Engineer: The target is an alkylhydroperoxidase-like protein of the AhpD family, from Actinomycetes.

Target sequence: MARIVIKSVAPLAYVPALGLEAYAKRNVDKTTFELIKIRASALNGCGYCSAMHTRDAQRAGEAQERIAALAGDWEASGLFTAKESAALRYTDALTRPDGELPDALFDEVTTLWGDKGLVQLAMAIAAVNTWNRLAIGTGMTADDL

Starting antibody Fv, numbered sequentially along each chain: VH: QVQLQESGPGLVKPSETLSLTCTVSGFSVKESPNHWVRQAPGKGLEWLGVIGYAGRARYNTPFTSRLTISVDTSKNQFSLKLSSVTAADTAVYYCARFGYGNDEHWGQGTLVTVSS VL: EIVLTQSPDFQSVTPKEKVTITCRASQSVRSYLHWYQQKPDQSPKLLIKHATTLASGIPSRFSGSGSGTDFTLTINSLEAEDAATYYCQQNYKYPYTFGQGTKLEIK

This is the structural model for those sequences.
């Protein structure tokens, strides 16, 4: 059980988070967005989020070995395309920021995704991180799924 | 298979423009940032610059006034022009695709000598 | 500009011994530090990417460690074919830079 149920105490708090989610869904393909969701949730240690996004990816037909790789060293797995790898590396950098964004990463993302694509990925990553913080901060766990 | 190959004159006179072309096969020049690196005889590697998305180029600081890197997507090539050369510009010039998660590839290098 | 300083500049080593080459960055490059091998009259060859990841096709006797400003390339059991010049390179911030190189010879 969550320590606090958002819908019960502040139901309107969902509105801006749903707006971010809706924007990301319209502008990043389903496969890439689901990879971002699983990876960011694993990095943030959100058990609720990880369980939900794993389930959703499995139902959408995502390969189990790709899902499993996202919990660890996904780069070493060799299971992701260049475009997917750029998105995942960008997810890592924005989810656990450590100062300035590396120039090599900026160039990689813009080369594979374009300037607009970089912004869309940033919005998708922000949406997932927003949900992760809301879930963790209100005490949600995998048992709440 | 990915290959990069440098081409251009091996001898350039002082004060003239050094011009090299890198021909790429096995990938599109649009699919990664493309780099130029040089190495003077007996010396270390020196990064010159990169051309990336939308033809945006970045140059090493000493070269910002003399160096132009460009891309020709129809020929799958990218090029280097270095103006006002001196003997100090004598080097082996490499084109390269540095990996940001991709495999890295280098051309074999071409020696350019600046001499009267 | 981020200066990479390698140590030593030159090392003569007996086969099968362990070799350590260091690279110090003038400011943090996090893990955006890469190691290259260059043999005479050849192009540079990537050995280690992102400080610790072995590049495809590179023997497991090569390893990399470090983050931030201090990095190490290790060759655990030197072979004759490892005689080369080794460079560290950073792509954290433009301009990209290389270390001055470490020449490794076999005794």
């Amino acid at each position: 059980m969550a320590r606090i149920v958002i819908k019960s105490v502040a139901p309107l708090a969902y509105v801006p988070a749903l707006g971010l989610e809706a924007y990301a869904k319209r502008n990043v393909d389903k496969t890439t967005f689901e990879l971002i969701k699983i990876r960011a949730s694993a990095l943030n240690g959100c058990g609720y989020c990880s369980a939900m996004h794993t389930r959703d990816a499995q139902r959408a037909g995502e390969a189990q070995e790709r899902i499993a790789a996202l919990a660890g060293d996904w780069e070493a797995s060799g299971l992701f395309t260049a475009k997917e790898s750029a998105a995942l590396r960008y997810t890592d950098a924005l989810t656990r920021p450590d100062g300035e964004l590396p120039d090599a990463l900026f160039d990689e993302v813009t080369t594979l995704w374009g300037d607009k694509g970089l912004v869309q990925l940033a919005m998708a990553i922000a949406a997932v991180n927003t949900w992760n913080r809301l879930a963790i901060g209100t005490g949600m766990t995998a048992d709440d799924l | 298979q990915v290959q990069l190959q440098e081409s251009g004159p091996g001898l350039v006179k002082p004060s003239e423009t050094l011009s090299l072309t890198c021909t790429v096969s096995g990938f599109s020049v649009k699919e990664s940032p493309n780099h130029w690196v040089r190495q003077a005889p007996g010396k270390g590697l020196e990064w010159l610059g990169v051309i990336g998305y939308a033809g945006r180029a970045r140059y090493n600081t000493p070269f910002t006034s003399r160096l132009t890197i460009s891309v020709d997507t129809s020929k799958n090539q990218f090029s280097l022009k270095l103006s006002s050369v001196t003997a100090a510009d004598t080097a082996v010039y490499y084109c390269a695709r540095f990996g940001y998660g991709n495999d890295e590839h280098w051309g074999q290098g071409t020696l350019v000598t600046v001499s009267s | 500009e981020i200066v990479l300083t390698q140590s030593p500049d030159f090392q003569s080593v007996t086969p099968k011994e362990k070799v350590t080459i260091t690279c110090r960055a003038s400011q943090s490059v996090r893990s955006y530090l890469h190691w290259y091998q260059q043999k005479p009259d050849q192009s540079p060859k990537l050995l280690i990417k992102h400080a610790t990841t072995l590049a495809s096709g590179i023997p497991s006797r090569f390893s990399g460690s470090g983050s931030g400003t201090d990095f190490t390339l290790t060759i655990n059991s030197l072979e004759a074919e490892d005689a080369a010049t080794y460079y560290c390179q950073q792509n954290y911030k433009y301009p990209y830079t290389f270390g001055q190189g470490t020449k490794l010879e076999i005794k």

Analyst: All structures and binding outcomes here are computational predictions, and none has been measured.

Engineer: What does heavy Y100W, in CDR-H3, do?

Analyst: It is predicted to be neutral. Tyrosine lies against target Ala104 and Glu108, with its backbone hydrogen-bonded to Arg89. Tryptophan keeps Glu108 and trades the others for Leu112, apparently an even exchange. The parent sequence stays.

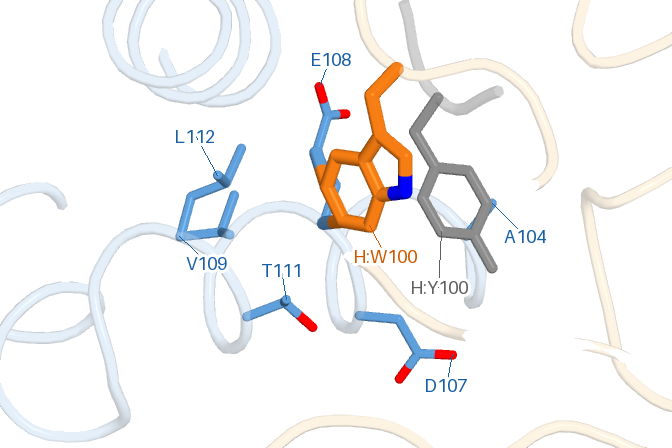
Heavy Y100W near target Ala104, Glu108 and Leu112, with the old side chain gray, the new one orange and target residues blue. Throughout, dashed lines are the polar contacts of just the one model drawn; some don't hold up in repeat predictions, and the text doesn't count them.

Engineer: What about heavy Y100M with light H50W, N91L and Y92L?

Analyst: Predicted binding is weaker. Methionine still packs against the target, but light Trp50 in CDR-L2 finds no stable partner. In CDR-L3, Leu91 loses the backbone hydrogen bond and packing with target Ala104, and Leu92 cannot reproduce tyrosine's bond to the target Glu100 backbone. Any of these may contribute.

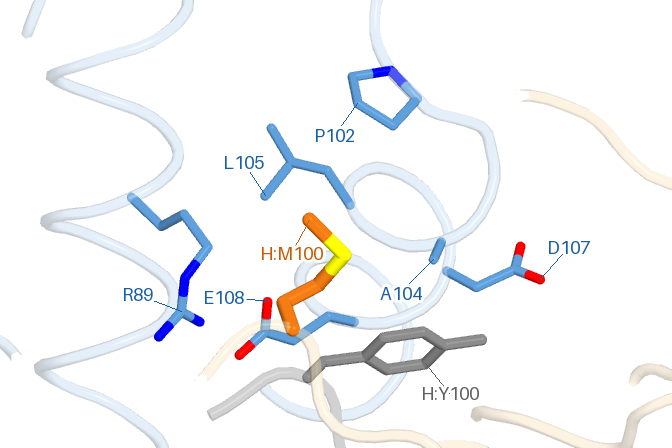
Heavy Y100M beside target Arg89, Ala104 and Glu108.

Engineer: And heavy K30R and P33L with light Y32R and Y94N?

Analyst: That comes out far behind in the prediction. In CDR-H1, Arg30 remains peripheral, while Leu33 exchanges target Thr111 for Glu108. Light Arg32 still meets target Pro102. Light Asn94 loses tyrosine's packing and hydrogen bond with target Asp107, plausibly because it is too short, though its effect is not isolated.

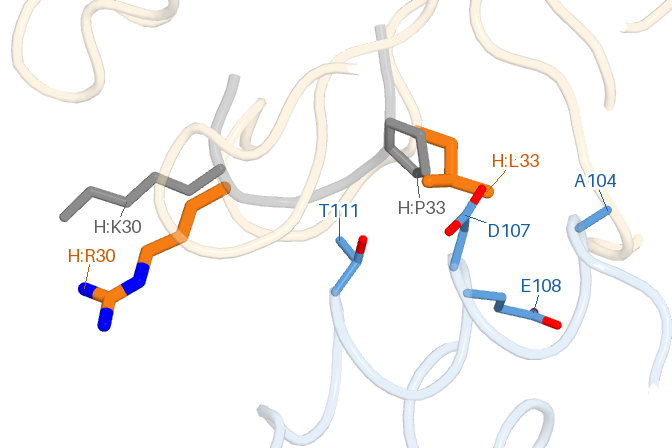
Heavy P33L and K30R with target Asp107, Glu108 and Thr111.

Engineer: How does light Y96M, in CDR-L3, fare?

Analyst: Predicted binding is about unchanged, so it is not kept. Tyrosine's packing and hydrogen bond with target Ala104 disappear, as does light Arg30's bond to the target Asp98 backbone. These contacts seem dispensable here.

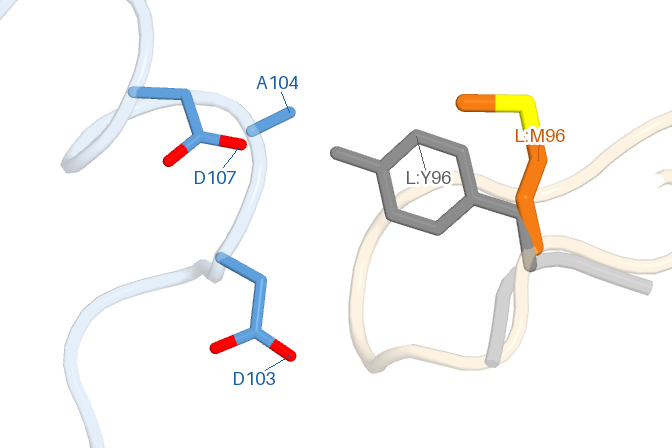
Light Y96M near target Asp103, Ala104 and Asp107.

Engineer: What happens with heavy P33T and Y100F plus light T53I and Y96F?

Analyst: The modelled interface improves, and this becomes the parent sequence. Heavy Phe100 leaves target Arg89 and Ala104 to lie along Glu108, Thr111 and Leu112, a helical patch whose carbon atoms may suit a nonpolar ring. In CDR-L2, Ile53 newly reaches target Glu75, and light His50 gains a hydrogen bond to it. Light Phe96 keeps the packing on target Ala104 without the hydrogen bond, while heavy Thr33 only grazes proline's former partners. No single substitution can take the credit.

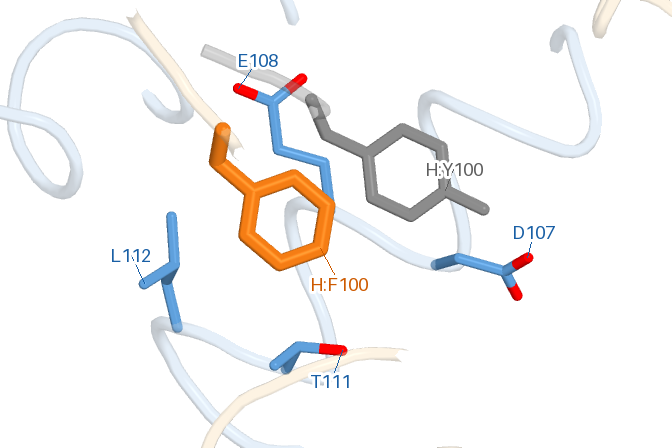
Heavy Y100F, with the old binder laid onto the new pose, near target Glu108, Thr111 and Leu112.

Engineer: From there, what about heavy R56N with light Y32Q, N91V and K93H?

Analyst: This is expected to be a far weaker binder. In the parent sequence, heavy Arg56 in CDR-H2 and light Lys93 in CDR-L3 form salt bridges with target Asp115 and Glu100, while light Tyr32 and Asn91 meet target Ala104. The variant cannot be placed reliably, so its contacts are unknown. Removing two positive charges facing an acidic surface is one possible cause.

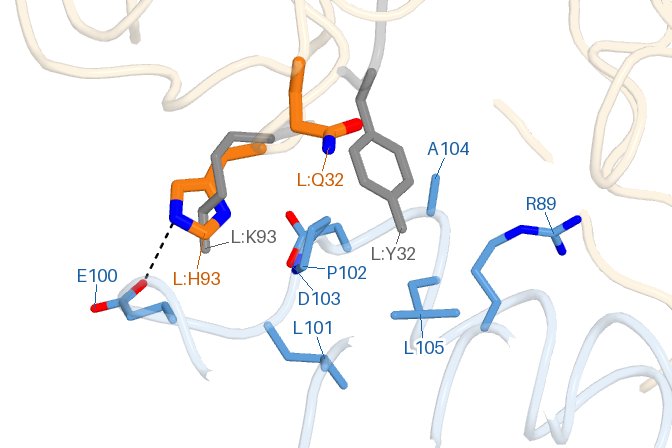
Light K93H and Y32Q with target Glu100, Pro102 and Ala104.

Engineer: How about light Y32F, I53Q, Y92W and Y94I?

Analyst: The modelled interface deteriorates sharply. Light Trp92 spreads across target Glu100, Leu101 and Pro102, but light Phe32 loses target Ala104, and light Ile94 cannot hydrogen-bond to target Asp107. Both CDR-L2 contacts with target Glu75 also vanish. The added packing apparently cannot compensate.

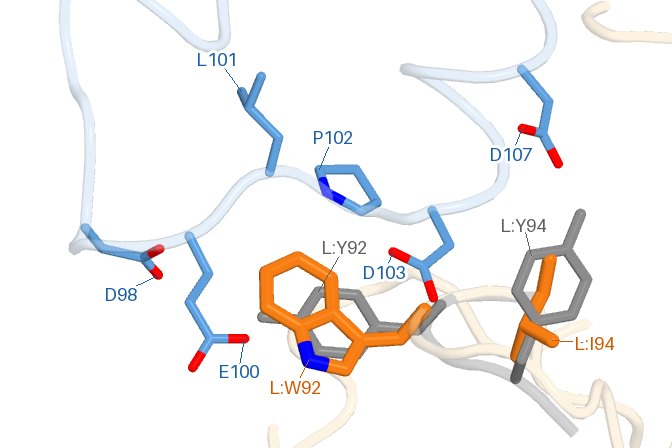
Light Y92W and Y94I near target Glu100, Pro102, Asp103 and Asp107.

Engineer: And light K93R alone?

Analyst: It comes out level in the prediction, so lysine stays. Arginine keeps the salt bridge to target Glu100, adds one to Asp103 and bonds to the Leu101 backbone. Exposed polar contacts compete with water, which may explain why the extras bring no gain.

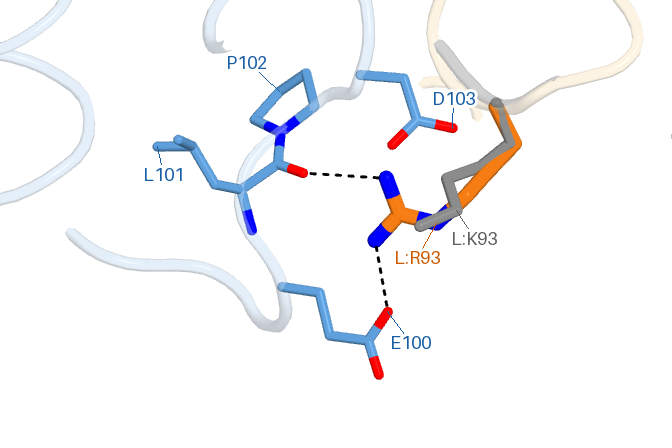
Light K93R beside target Glu100, Leu101 and Asp103.

Engineer: This round has heavy E31N, Y53L and F100Y with light Y92F. What results?

Analyst: The set is predicted to be deleterious. Heavy Tyr53 in CDR-H2 spans target Thr110, Thr111, Gly114 and Asp115, whereas leucine reaches only Thr111. Heavy Tyr100 also loses target Glu108. The other two positions keep their contacts, so reduced coverage of the helix is a likely cost.

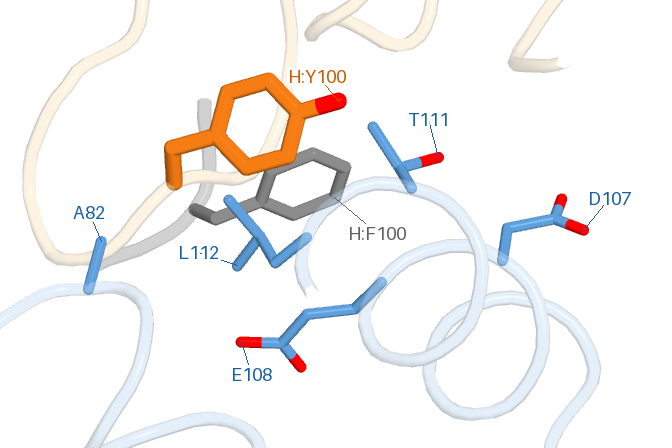
Heavy F100Y with target Glu108, Thr111 and Leu112.

Engineer: What of heavy S32R with light K93S, Y94N and F96Y?

Analyst: Predicted binding is much weaker. Heavy Arg32 in CDR-H1 reaches target Ala82, and light Tyr96 takes over the bond to target Asp107 that light residue 94 gives up. However, light Ser93 loses the salt bridge to target Glu100, the antibody shifts, and heavy Tyr53 loses most of its packing. Local gains seem to come at the expense of the overall fit.

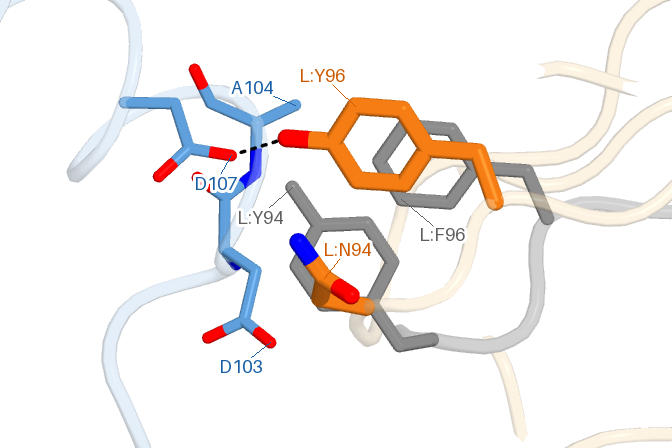
Light F96Y and Y94N near target Asp103, Ala104 and Asp107.

Engineer: What does heavy G99A do?

Analyst: It is predicted to be neutral and is not carried forward. Neither residue at this CDR-H3 position makes a lasting target contact, and the loop seems to tolerate the methyl group.

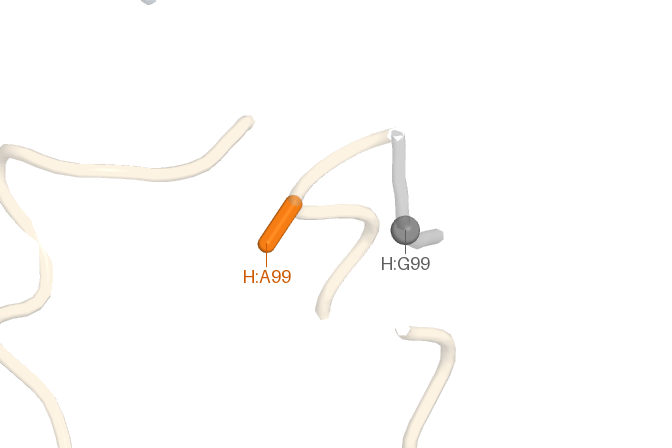
Heavy G99A, with no target residue close enough to draw.

Engineer: And heavy G101W, in the same loop?

Analyst: It comes out behind in the prediction. Glycine only brushes target Arg89, while tryptophan rests against Arg89 and Glu75. Light His50 loses its hydrogen bond to that glutamate, suggesting that the bulky ring disrupts a more useful interaction.

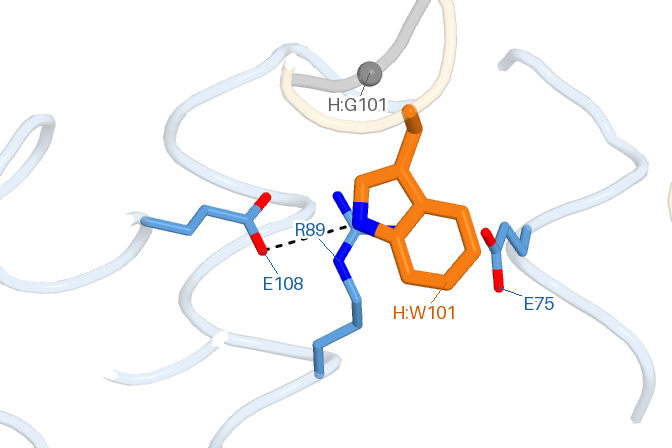
Heavy G101W near target Glu75 and Arg89.

Engineer: How does light Y32R, in CDR-L1, fare alone?

Analyst: A weaker binder is expected. Tyrosine covers target Pro102 and Ala104. Arginine keeps only Pro102 and sits close to target Arg89, so lost packing and charge repulsion probably both matter, even on this mostly acidic site.

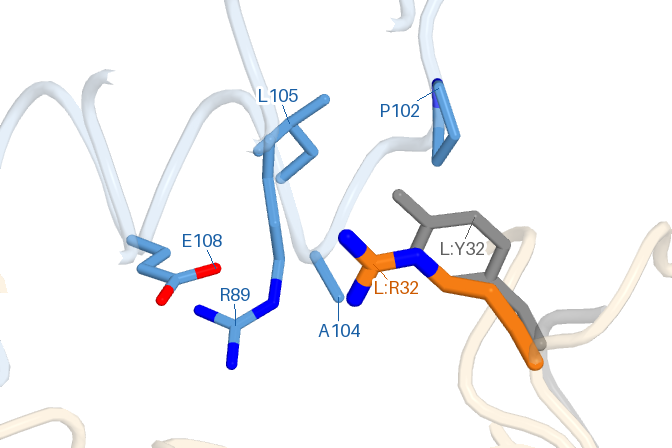
Light Y32R with target Arg89, Pro102 and Ala104.

Engineer: What about heavy F100S with light Y32M, K93N and Y94K?

Analyst: The modelled interface deteriorates. The small heavy Ser100 loses target Thr111 and Leu112, light Met32 loses target Ala104, and light Asn93 gives up the salt bridge to target Glu100. Light Lys94 replaces the hydrogen bond to target Asp107 with a salt bridge, apparently too little to offset those losses.

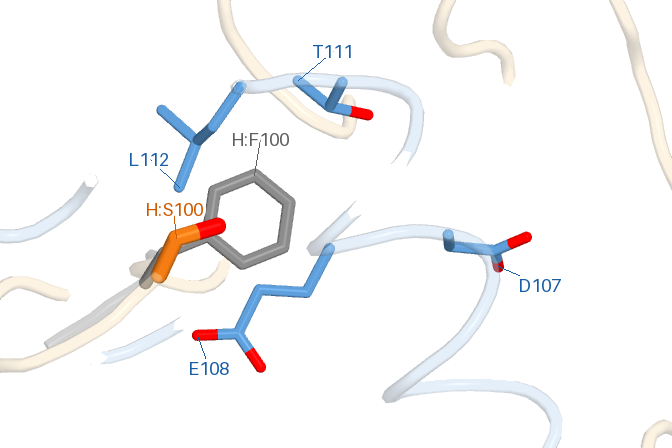
Heavy F100S beside target Glu108, Thr111 and Leu112.

Engineer: And heavy E31Q, in CDR-H1?

Analyst: Predicted binding holds steady, and the parent sequence stays. Both side chains merely skim target Thr111, so this charge seems unimportant.

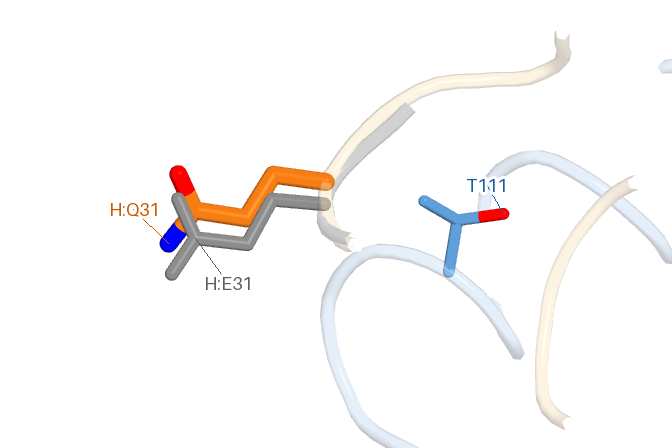
Heavy E31Q near target Thr111.

Engineer: What follows from heavy R56F with light I53H, Y94H and F96K?

Analyst: They are predicted to be strongly deleterious. Heavy Phe56 trades the salt bridge with target Asp115 for packing on Thr111 and Gly114. Light His53 and Lys96 lose hold of the target, and light His94 touches target Asp107 without the hydrogen bond. The antibody shifts, stripping most of heavy Tyr53's packing. The individual effects cannot be separated.

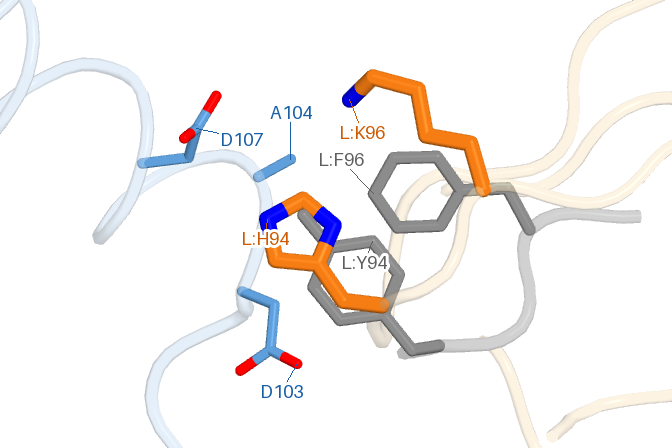
Light Y94H and F96K with target Asp103, Ala104 and Asp107.

Engineer: What does light R30T, in CDR-L1, do?

Analyst: Predicted binding is stronger, making this the parent sequence. Threonine still rests against target Asp98 but gives up arginine's salt bridge, while light Tyr92 regains its hydrogen bond to the target Glu100 backbone. A shorter, less flexible side chain may let the neighbouring loops settle better.

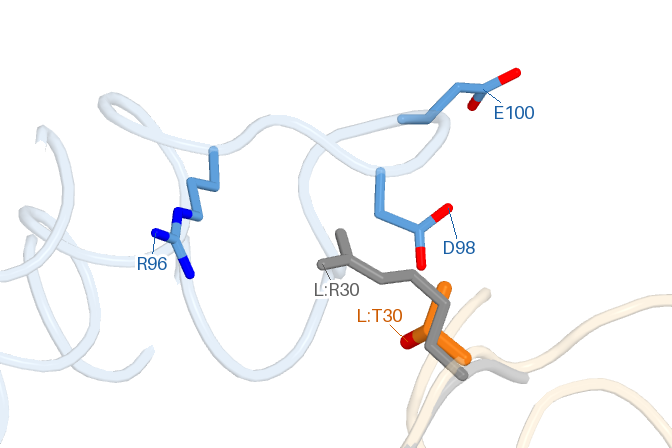
Light R30T near target Arg96, Asp98 and Glu100.

Engineer: Which design is best overall?

Analyst: The one carrying heavy P33T and Y100F with light R30T, T53I and Y96F. It comes out far ahead of the start in the prediction, with a confidently modelled interface.

Its sequence: VH: QVQLQESGPGLVKPSETLSLTCTVSGFSVKESTNHWVRQAPGKGLEWLGVIGYAGRARYNTPFTSRLTISVDTSKNQFSLKLSSVTAADTAVYYCARFGFGNDEHWGQGTLVTVSS VL: EIVLTQSPDFQSVTPKEKVTITCRASQSVTSYLHWYQQKPDQSPKLLIKHATILASGIPSRFSGSGSGTDFTLTINSLEAEDAATYYCQQNYKYPFTFGQGTKLEIK

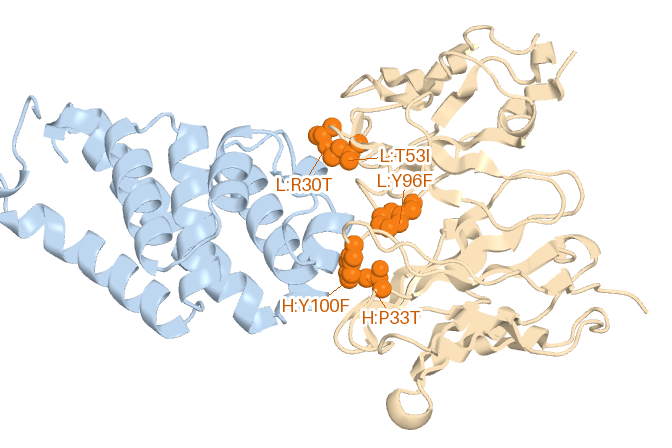
The final complex, with the target pale blue, the binder pale orange and side chains that differ from the start as orange spheres.

Engineer: What does this target want from a binder?

Analyst: The predictions favor aromatic rings at heavy 53 and 100, covering the target helix around Thr111, and positive charges at heavy 56 and light 93, facing target Asp115 and Glu100. Light Asn91, Tyr92 and Tyr94 hold target Asp103 and Ala104 through backbone hydrogen bonds, with light Tyr32 packing alongside. A compact threonine is favored over arginine at light 30. Light His50 and Ile53 engage target Glu75, though their benefit is not isolated, and light 96 accepts a ring or methionine.

They disfavor arginine at light 32, tryptophan at heavy 101 and combinations that dislodge heavy Tyr53. Every round replacing light Tyr94 also falls behind, always with other substitutions present. Preserving the existing fit generally does better in these predictions than adding bulk or extra salt bridges.